The target is a copper-binding protein from Sphingomonadales.

Target sequence: MRSLSLAVCGLLLAGPGFAQSPNWLNARTIEIDMKNFAFVPATITLQRGVPYRLRFVNTAGGGHNFVAKAFFQQASIAPASRSTINKGEVDLGGGESGDVRLVVNRIGTYDVHCSHFMHSIFGMKGKIVVR

Starting minibinder: QIIRIFRRFRNPRRFRRLIRKMARYGEKFKNLPKNFKGDKDAKEFKKLFKEMMKDIYEFVKENDNMTPEMKKEIRDFMKDLPEFVKELIKKLRD

Co-folded model of the target and the binder:
């Protein structure tokens, strides 16, 4: 009884999940539509320290990606979301969607673009502003 | 950025020239008037689009050692352009 109670208290108070787990259930959702040739919205404003769910939706027939290496590198990515990001990119085929749950850690402005041939030149770029 | 897929392209001067042309087309598309004013503006836009498509086609024709990945990227872009143009003309007329 006493050793079980100490283990439960220690796990609840000192465990990495309790101390380091953002409230993913109440994360603020921002939807990012990937079109030919745009991100909608093109400017995303986030608050540092707030849990977000970035929901990427590719509504086009062809593939798009969301290239944001510096932004993702500074963020704390939920473990379940890590497979959605590959080398700082969210890569979606036509009609696909993906979720990234994160907390942003650094104030700043981060450029984003689609790296497919000509997409950024035709307007498929934007920025994330972290305040 | 498309540099990674095109890094091994044998004629980087021709590729850089295409990229410069495409940047000029992109700038011209950005500077289209917000109040689309009749058939003359539509004709100029369609002419600009046709010139861009011709430049891309000639680049592909003249460079037969492209990788399948390069060809797919160009083909996918050209495949999506007609719908993009229709949507842009519609927005400019509204």
């Amino acid at each position: 009884m006493r050793s079980l109670s100490l283990a439960v208290c220690g796990l609840l108070l000192a465990g990495p999940g309790f101390a380091q787990s953002p409230n993913w259930l109440n994360a603020r959702t921002i939807e990012i539509d990937m079109k030919n040739f745009a991100f909608v919205p093109a400017t995303i404003t986030l608050q540092r320290g707030v849990p977000y769910r970035l929901r990427f939706v590719n509504t086009a027939g062809g593939g798009h990606n969301f290239v944001a290496k510096a932004f993702f590198q500074q963020a704390s990515i939920a473990p379940a979301s890590r497979s959605t990001i590959n080398k700082g990119e969210v890569d979606l085929g036509g009609g696909e969607s993906g979720d990234v749950r994160l907390v942003v850690n650094r104030i700043g402005t981060y450029d984003v673009h689609c790296s497919h041939f000509m997409h950024s030149i035709f307007g498929m770029k934007g920025k994330i502003v972290v305040r | 950025q498309i540099i990674r897929i095109f890094r091994r392209f044998r004629n980087p001067r021709r590729f850089r020239r295409l990229i410069r042309k495409m940047a000029r087309y992109g700038e011209k598309f950005k500077n289209l008037p917000k109040n689309f004013k009749g058939d003359k503006d539509a004709k100029e836009f369609k002419k600009l689009f046709k010139e861009m498509m011709k430049d891309i086609y000639e680049f592909v024709k003249e460079n037969d050692n492209m990788t399948p990945e390069m060809k797919k990227e160009i083909r996918d872009f050209m495949k999506d352009l007609p719908e993009f143009v229709k949507e842009l003309i519609k927005k400019l007329r509204d």

Every structure and outcome here comes from computation, not from measurement.

What happens when the binder takes K30T + N63S?

Result: The pair is predicted to be neutral. In helix 2, K30 only grazes the target's I121, while the shorter T30 rests against the target's F122. Loop position 63 has no lasting contact with either side chain. The new contact brings no evident gain, so the starting design remains the parent sequence, the best so far and the base for the next mutant.

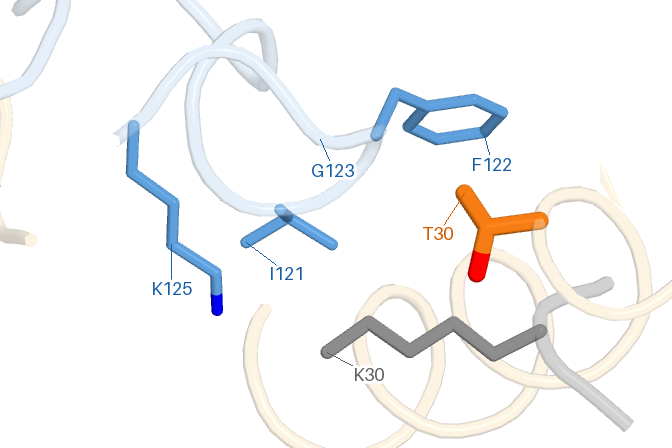
K30T near the target's I121 and F122, with the old side chain in gray, the new one in orange and target residues in blue. Here and below, any dashes link polar atoms that lie close in one sampled model; some don't hold up in repeat predictions, and the text doesn't count them.

How does Q1D + G26N + F84Y fare?

Result: This mutant is predicted to stabilize the complex. At the binder's N-terminus, Q1 lies against the target's H113, whereas D1 makes a backbone hydrogen bond to the target's S115. In helix 2, G26 has no side chain to offer, but N26 reaches the target's F122, as the binder's M22 now does too. In helix 4, Y84 adds a hydroxyl and keeps the phenylalanine's packing on target residues F37 and F122. Fuller coverage of F122 may help, though no single mutation can be credited. All three join the parent sequence.

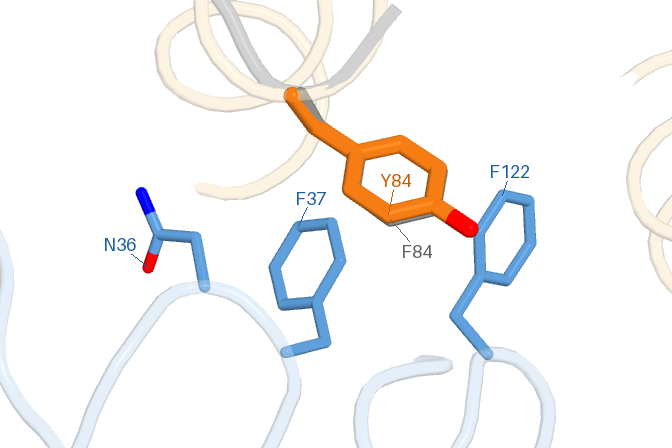
F84Y beside the target's N36, F37 and F122.

What does E73Y + F77I do in helix 4?

Result: It is computed to be strongly unfavorable, and no reliable bound structure emerges. In the parent sequence, E73 leans on the target's H116 and hydrogen-bonds to both that residue and the backbone of F117. The binder's F77 sits among the target's F37, F117, M118 and F122. Tyrosine lacks the compact, charged acceptor group of glutamate, and isoleucine lacks the broad face of a ring. Either loss could explain the outcome, and neither mutation is kept.

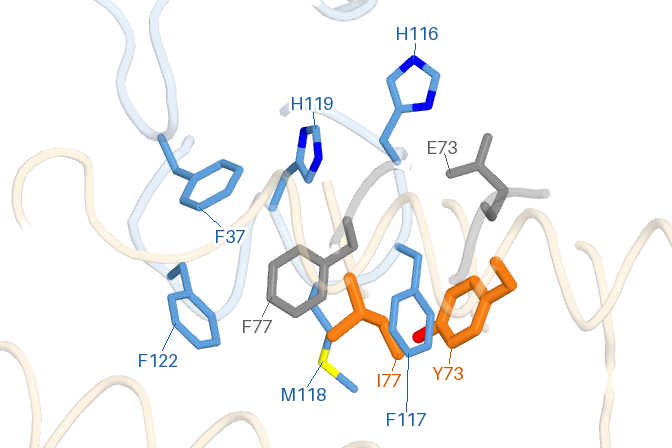
E73Y and F77I laid onto the parent's pose, near target residues F37, H116, F117, M118 and F122.

What about R4A + L18P + L81P?

Result: The model predicts severe destabilization and cannot place the binder with confidence. R4, in helix 1, has no persistent target contact in this parent, but L18 in helix 2 meets the target's M118, and L81 in helix 4 meets its F122. Proline lacks the backbone NH that a helix relies on, so these two replacements probably distort the helices as well as removing the leucines' packing. The parent sequence stands.

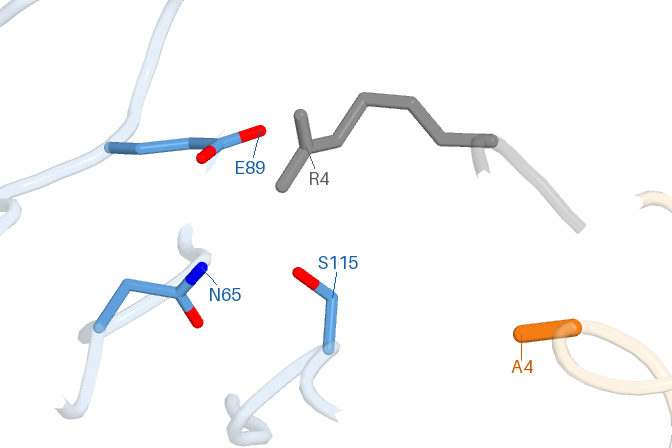
R4A laid onto the parent's pose, near the target's N65, E89 and S115.

How does the complex respond to I5F + I19V?

Result: These mutations are predicted to be beneficial. In helix 1, I5 makes no regular contact, and F5 merely brushes the target's S115. In helix 2, V19 is one carbon smaller than isoleucine yet still packs against the target's M118 and I121. The binder's F15, meanwhile, loses touch with the target's F117. The contacts do not readily explain the gain, although they show that valine is large enough here. Both mutations are carried forward.

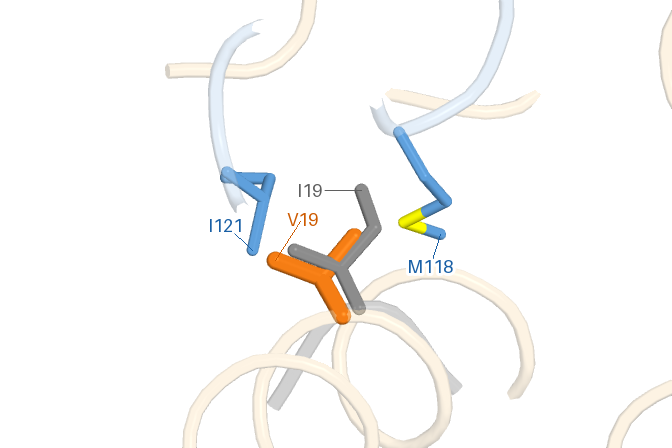
I19V next to the target's M118 and I121.

What comes of Y25H + K46R?

Result: The predicted effect is neutral. Neither position 25 in helix 2 nor position 46 in helix 3 engages the target, before or after. Exchanging one ring for another and one positive charge for another seems to matter little there, and the parent sequence is unchanged.

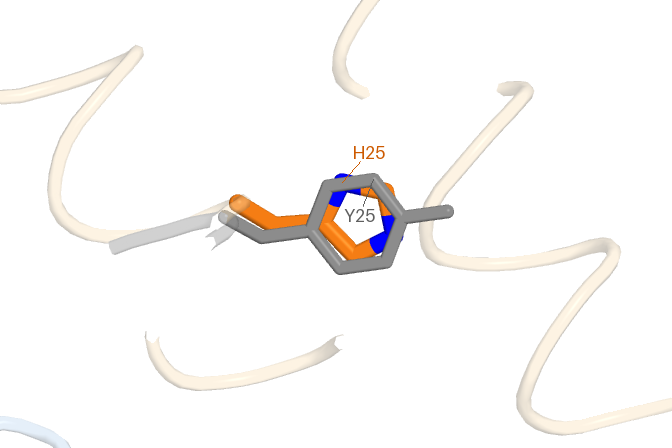
Y25H, with no target residue close enough to draw.

Where does R4H + M22Y lead?

Result: The mutant is predicted to be highly deleterious. In the current parent, R4 hydrogen-bonds to the target's S115, a link that H4 does not make. In helix 2, flexible M22 lies against the target's M118, while the bulkier Y22 meets I121 and F122 instead. Other binder residues shift too: I56 gains the target's F117, but L18 loses M118, N26 loses F122 and D80 loses F37. The stiff ring may be disturbing a close fit, though the two mutations are not separated. Both are dropped.

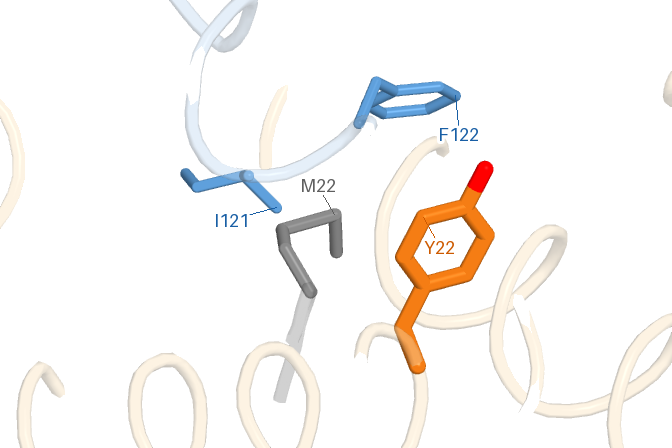
M22Y by the target's I121 and F122, with the old binder laid onto the new pose.

What is the effect of I3E + R4K + N26S?

Result: The computed outcome is essentially unchanged. In helix 1, E3 gives up the faint contacts of I3 with the target's S115 and S120, and K4 gives up arginine's hydrogen bond to S115. S26 still touches the target's F122, as asparagine does. The hydrogen bond therefore looks dispensable, which casts more suspicion on M22Y in the previous mutant. The parent sequence stays.

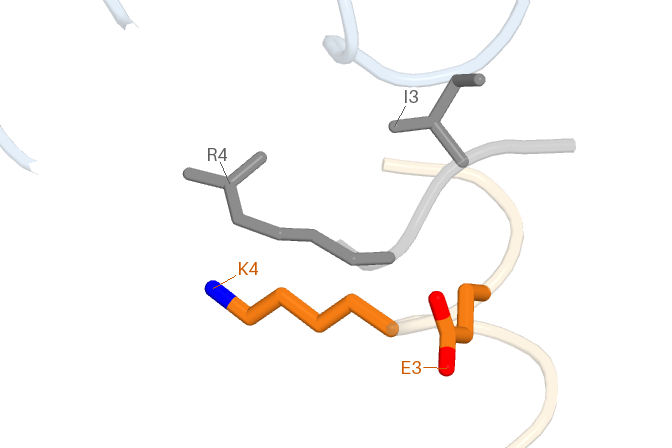
I3E and R4K, with the old binder laid onto the new pose and no target residue near enough to draw.

How does helix 4 respond to I74G + D80N?

Result: The pair is predicted to destabilize the complex sharply, leaving no trustworthy binding arrangement. The parent's I74 presses on the target's F117, and its D80 lies against the target's N36 and F37. Glycine removes a hydrophobic side chain and tends to loosen a helix, while asparagine keeps aspartate's shape but not its charge. The glycine seems the harsher change, but either could contribute. The mutant is set aside.

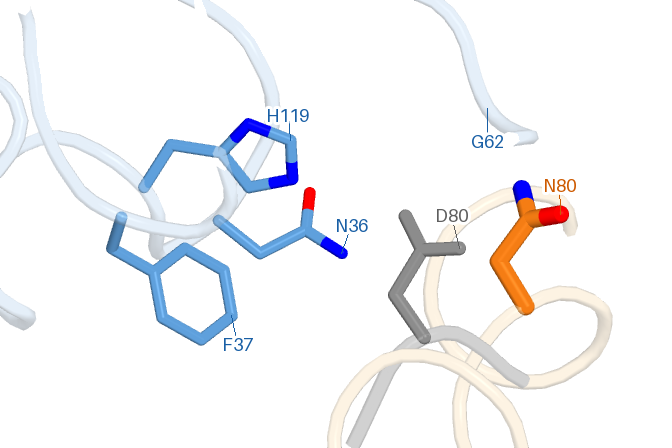
D80N near the target's N36, F37 and H119.

What follows from R8K + L81I?

Result: This combination is computed to be favorable. Loop position 8 stays clear of the target as either arginine or lysine. In helix 4, L81 touches only the target's F122, whereas I81, branched closer to the backbone, touches both F37 and F122. A better fit against these two rings is the likeliest explanation, although L81I is not tested alone. Both mutations enter the parent sequence.

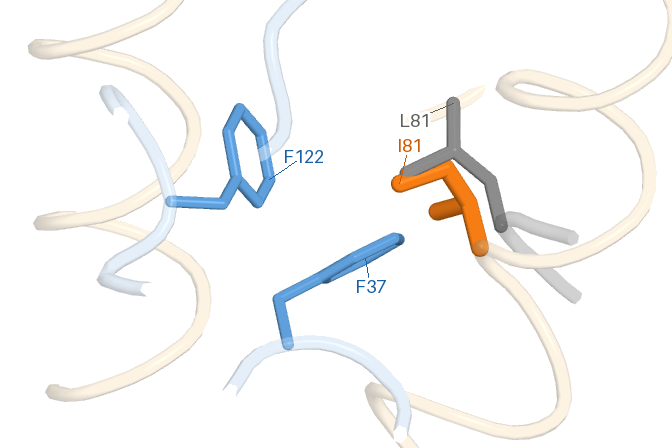
L81I with the target's F37 and F122.

What happens with I74F + D80E?

Result: The mutant is predicted to be neutral. F74 packs on the target's F117 just as isoleucine does. The longer E80 keeps aspartate's contacts with the target's N36 and F37 and adds a hydrogen bond to H119. In helix 2, however, F15 moves from the target's M118 to F117, L18 loses M118 and V19 loses I121. Gains and losses may cancel, and the parent sequence is retained.

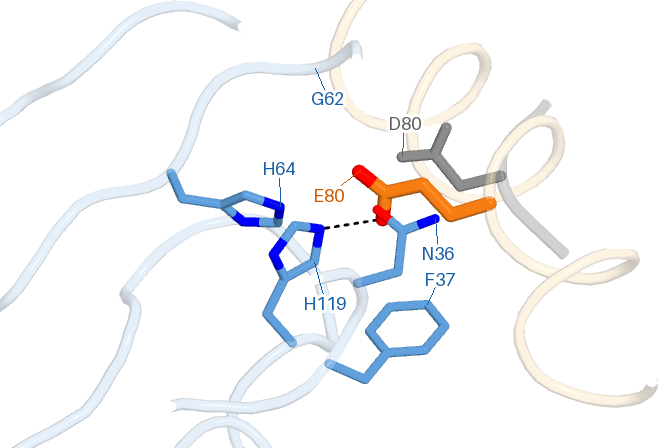
D80E near the target's N36, F37 and H119.

How about K34R + E62Q?

Result: The model rates this pair as unfavorable. Neither loop position 34 nor position 62 in helix 3 holds a contact with the target in either design. Elsewhere, the binder's M22 gains the target's F122, and its D80 loses F37. Any effect is presumably indirect, and the contacts offer no clear cause. Neither mutation is adopted.

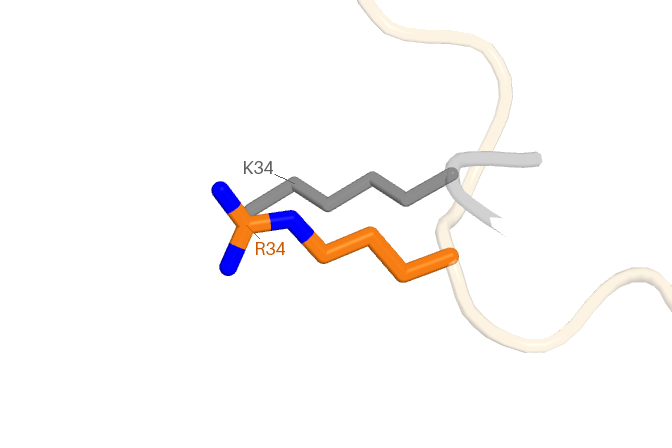
K34R, with the old binder laid onto the new pose and no target residue within drawing range.

What does Y25H + K30V do in helix 2?

Result: It is predicted to be deleterious. Both positions lack stable target contacts before and after, but the neighboring F29 comes away from the target's F122 while the binder's M22 gains it. Since Y25H was part of a neutral mutant earlier, K30V is the likelier cause. Valine's poor helix preference is an incomplete explanation, because the similarly branched threonine was tolerated in the starting design. The parent sequence is kept.

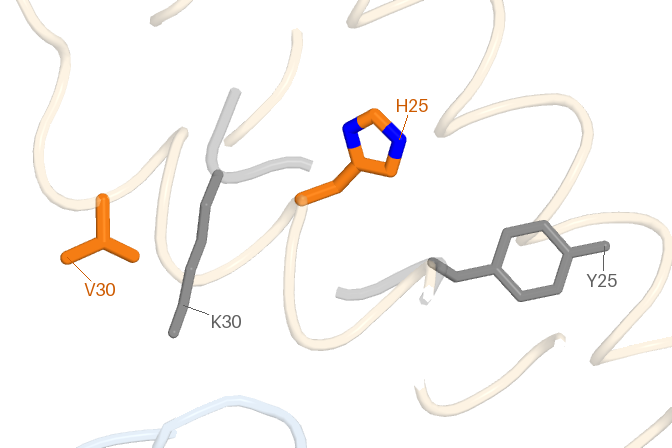
Y25H and K30V, with the old binder laid onto the new pose and no target residue close enough to show.

And Y25H + E58K?

Result: No appreciable change in stability is predicted. Position 25 again stays off the target, as does position 58 in helix 3, where the charge is reversed. The target's F122 gains the binder's M22 and loses its M52, apparently an even trade. Nothing is carried forward.

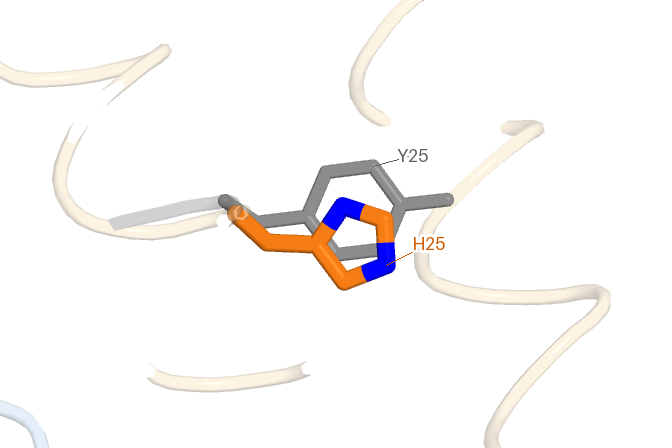
Y25H, shown without target residues because none lies close enough.

What is the outcome of F5Y + F77N?

Result: A large destabilization is predicted, with no dependable model of the complex. F5 has no consistent target contact in this parent, so its added hydroxyl is probably the lesser change. F77 packs against the target's F37, F117, M118 and F122, an oily patch poorly suited to a small, polar asparagine. The mutant carrying F77I fared similarly, which suggests that the large ring matters, although both had a second mutation. The parent sequence holds.

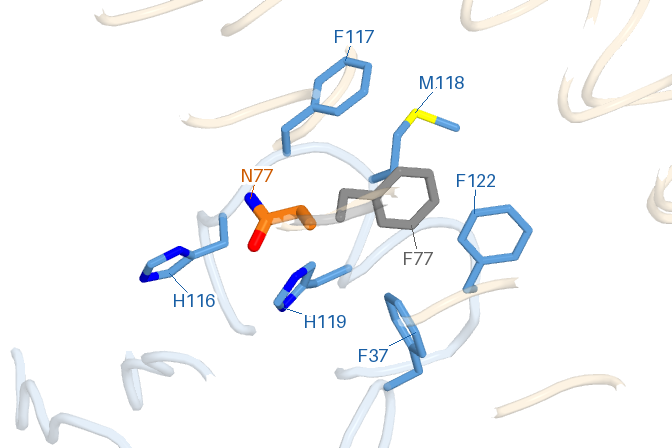
F77N near the target's F37, F117, M118 and F122.

How does F6L + V19F turn out?

Result: The pair is computed to be very unfavorable. In helix 1, F6 rests on the target's F117, and the smaller L6 does not. F19 still contacts the target's M118 and I121, but may crowd a spot that valine and isoleucine both fit. The binder's D1, R4 and F5 pick up contacts with the target's H113, S115 and H116, respectively, evidently without compensating. Both mutations are discarded.

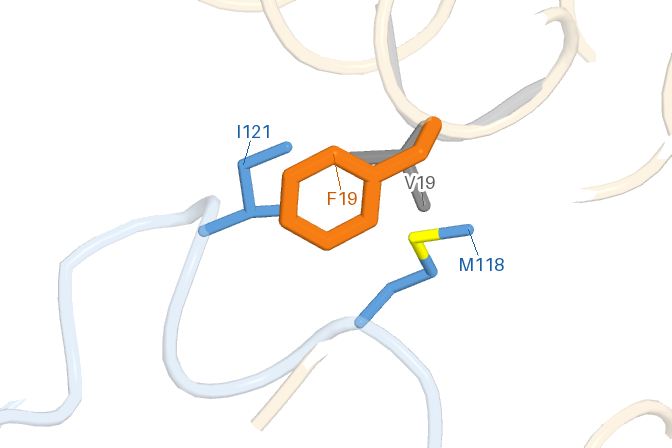
V19F beside the target's M118 and I121.

The best design overall carries Q1D + I5F + R8K + I19V + G26N + L81I + F84Y. It is predicted to form a much more stable complex than the starting design, with a confidently modelled interface.

Final sequence: DIIRFFRKFRNPRRFRRLVRKMARYNEKFKNLPKNFKGDKDAKEFKKLFKEMMKDIYEFVKENDNMTPEMKKEIRDFMKDIPEYVKELIKKLRD

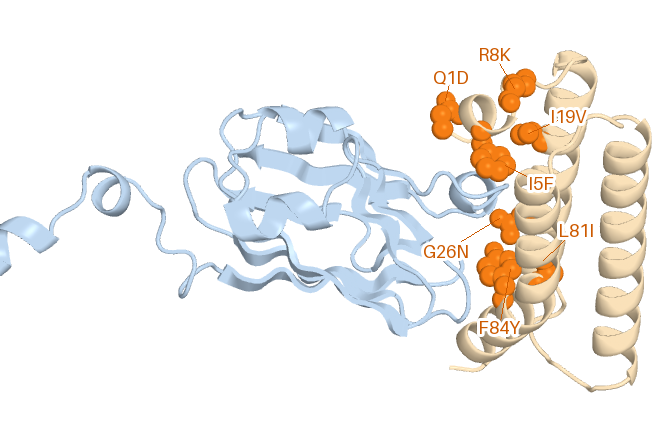
The final complex, with the target in pale blue, the binder in pale orange and side chains that differ from the start as orange spheres.

The predictions favor a binder that covers the target's hydrophobic F37, F117, M118, I121 and F122. Helix 4 supplies the center of that interface, with phenylalanine at 77, a sizeable hydrophobe at 74, isoleucine at 81 and an aromatic ring at 84. Acidic side chains suit its edges: E73 hydrogen-bonds to the target's H116 and the F117 backbone, and aspartate or glutamate at 80 lies by the target's N36 and F37.

From the other helices, the models favor the binder's I2 and F6 against F117, and its F15, L18, flexible M22 and compact V19 around M118. A small polar residue at binder position 26 joins F29 and M52 at the target's F122.

The largest predicted losses come with prolines or glycine in the contacting helices, replacement of E73, F77 or F6, and bulky rings at 19 or 22. These changes all arrive in combination, so their individual costs remain inferences. Extra contacts alone do not ensure a predicted gain, and even positions away from the target are not always free to change.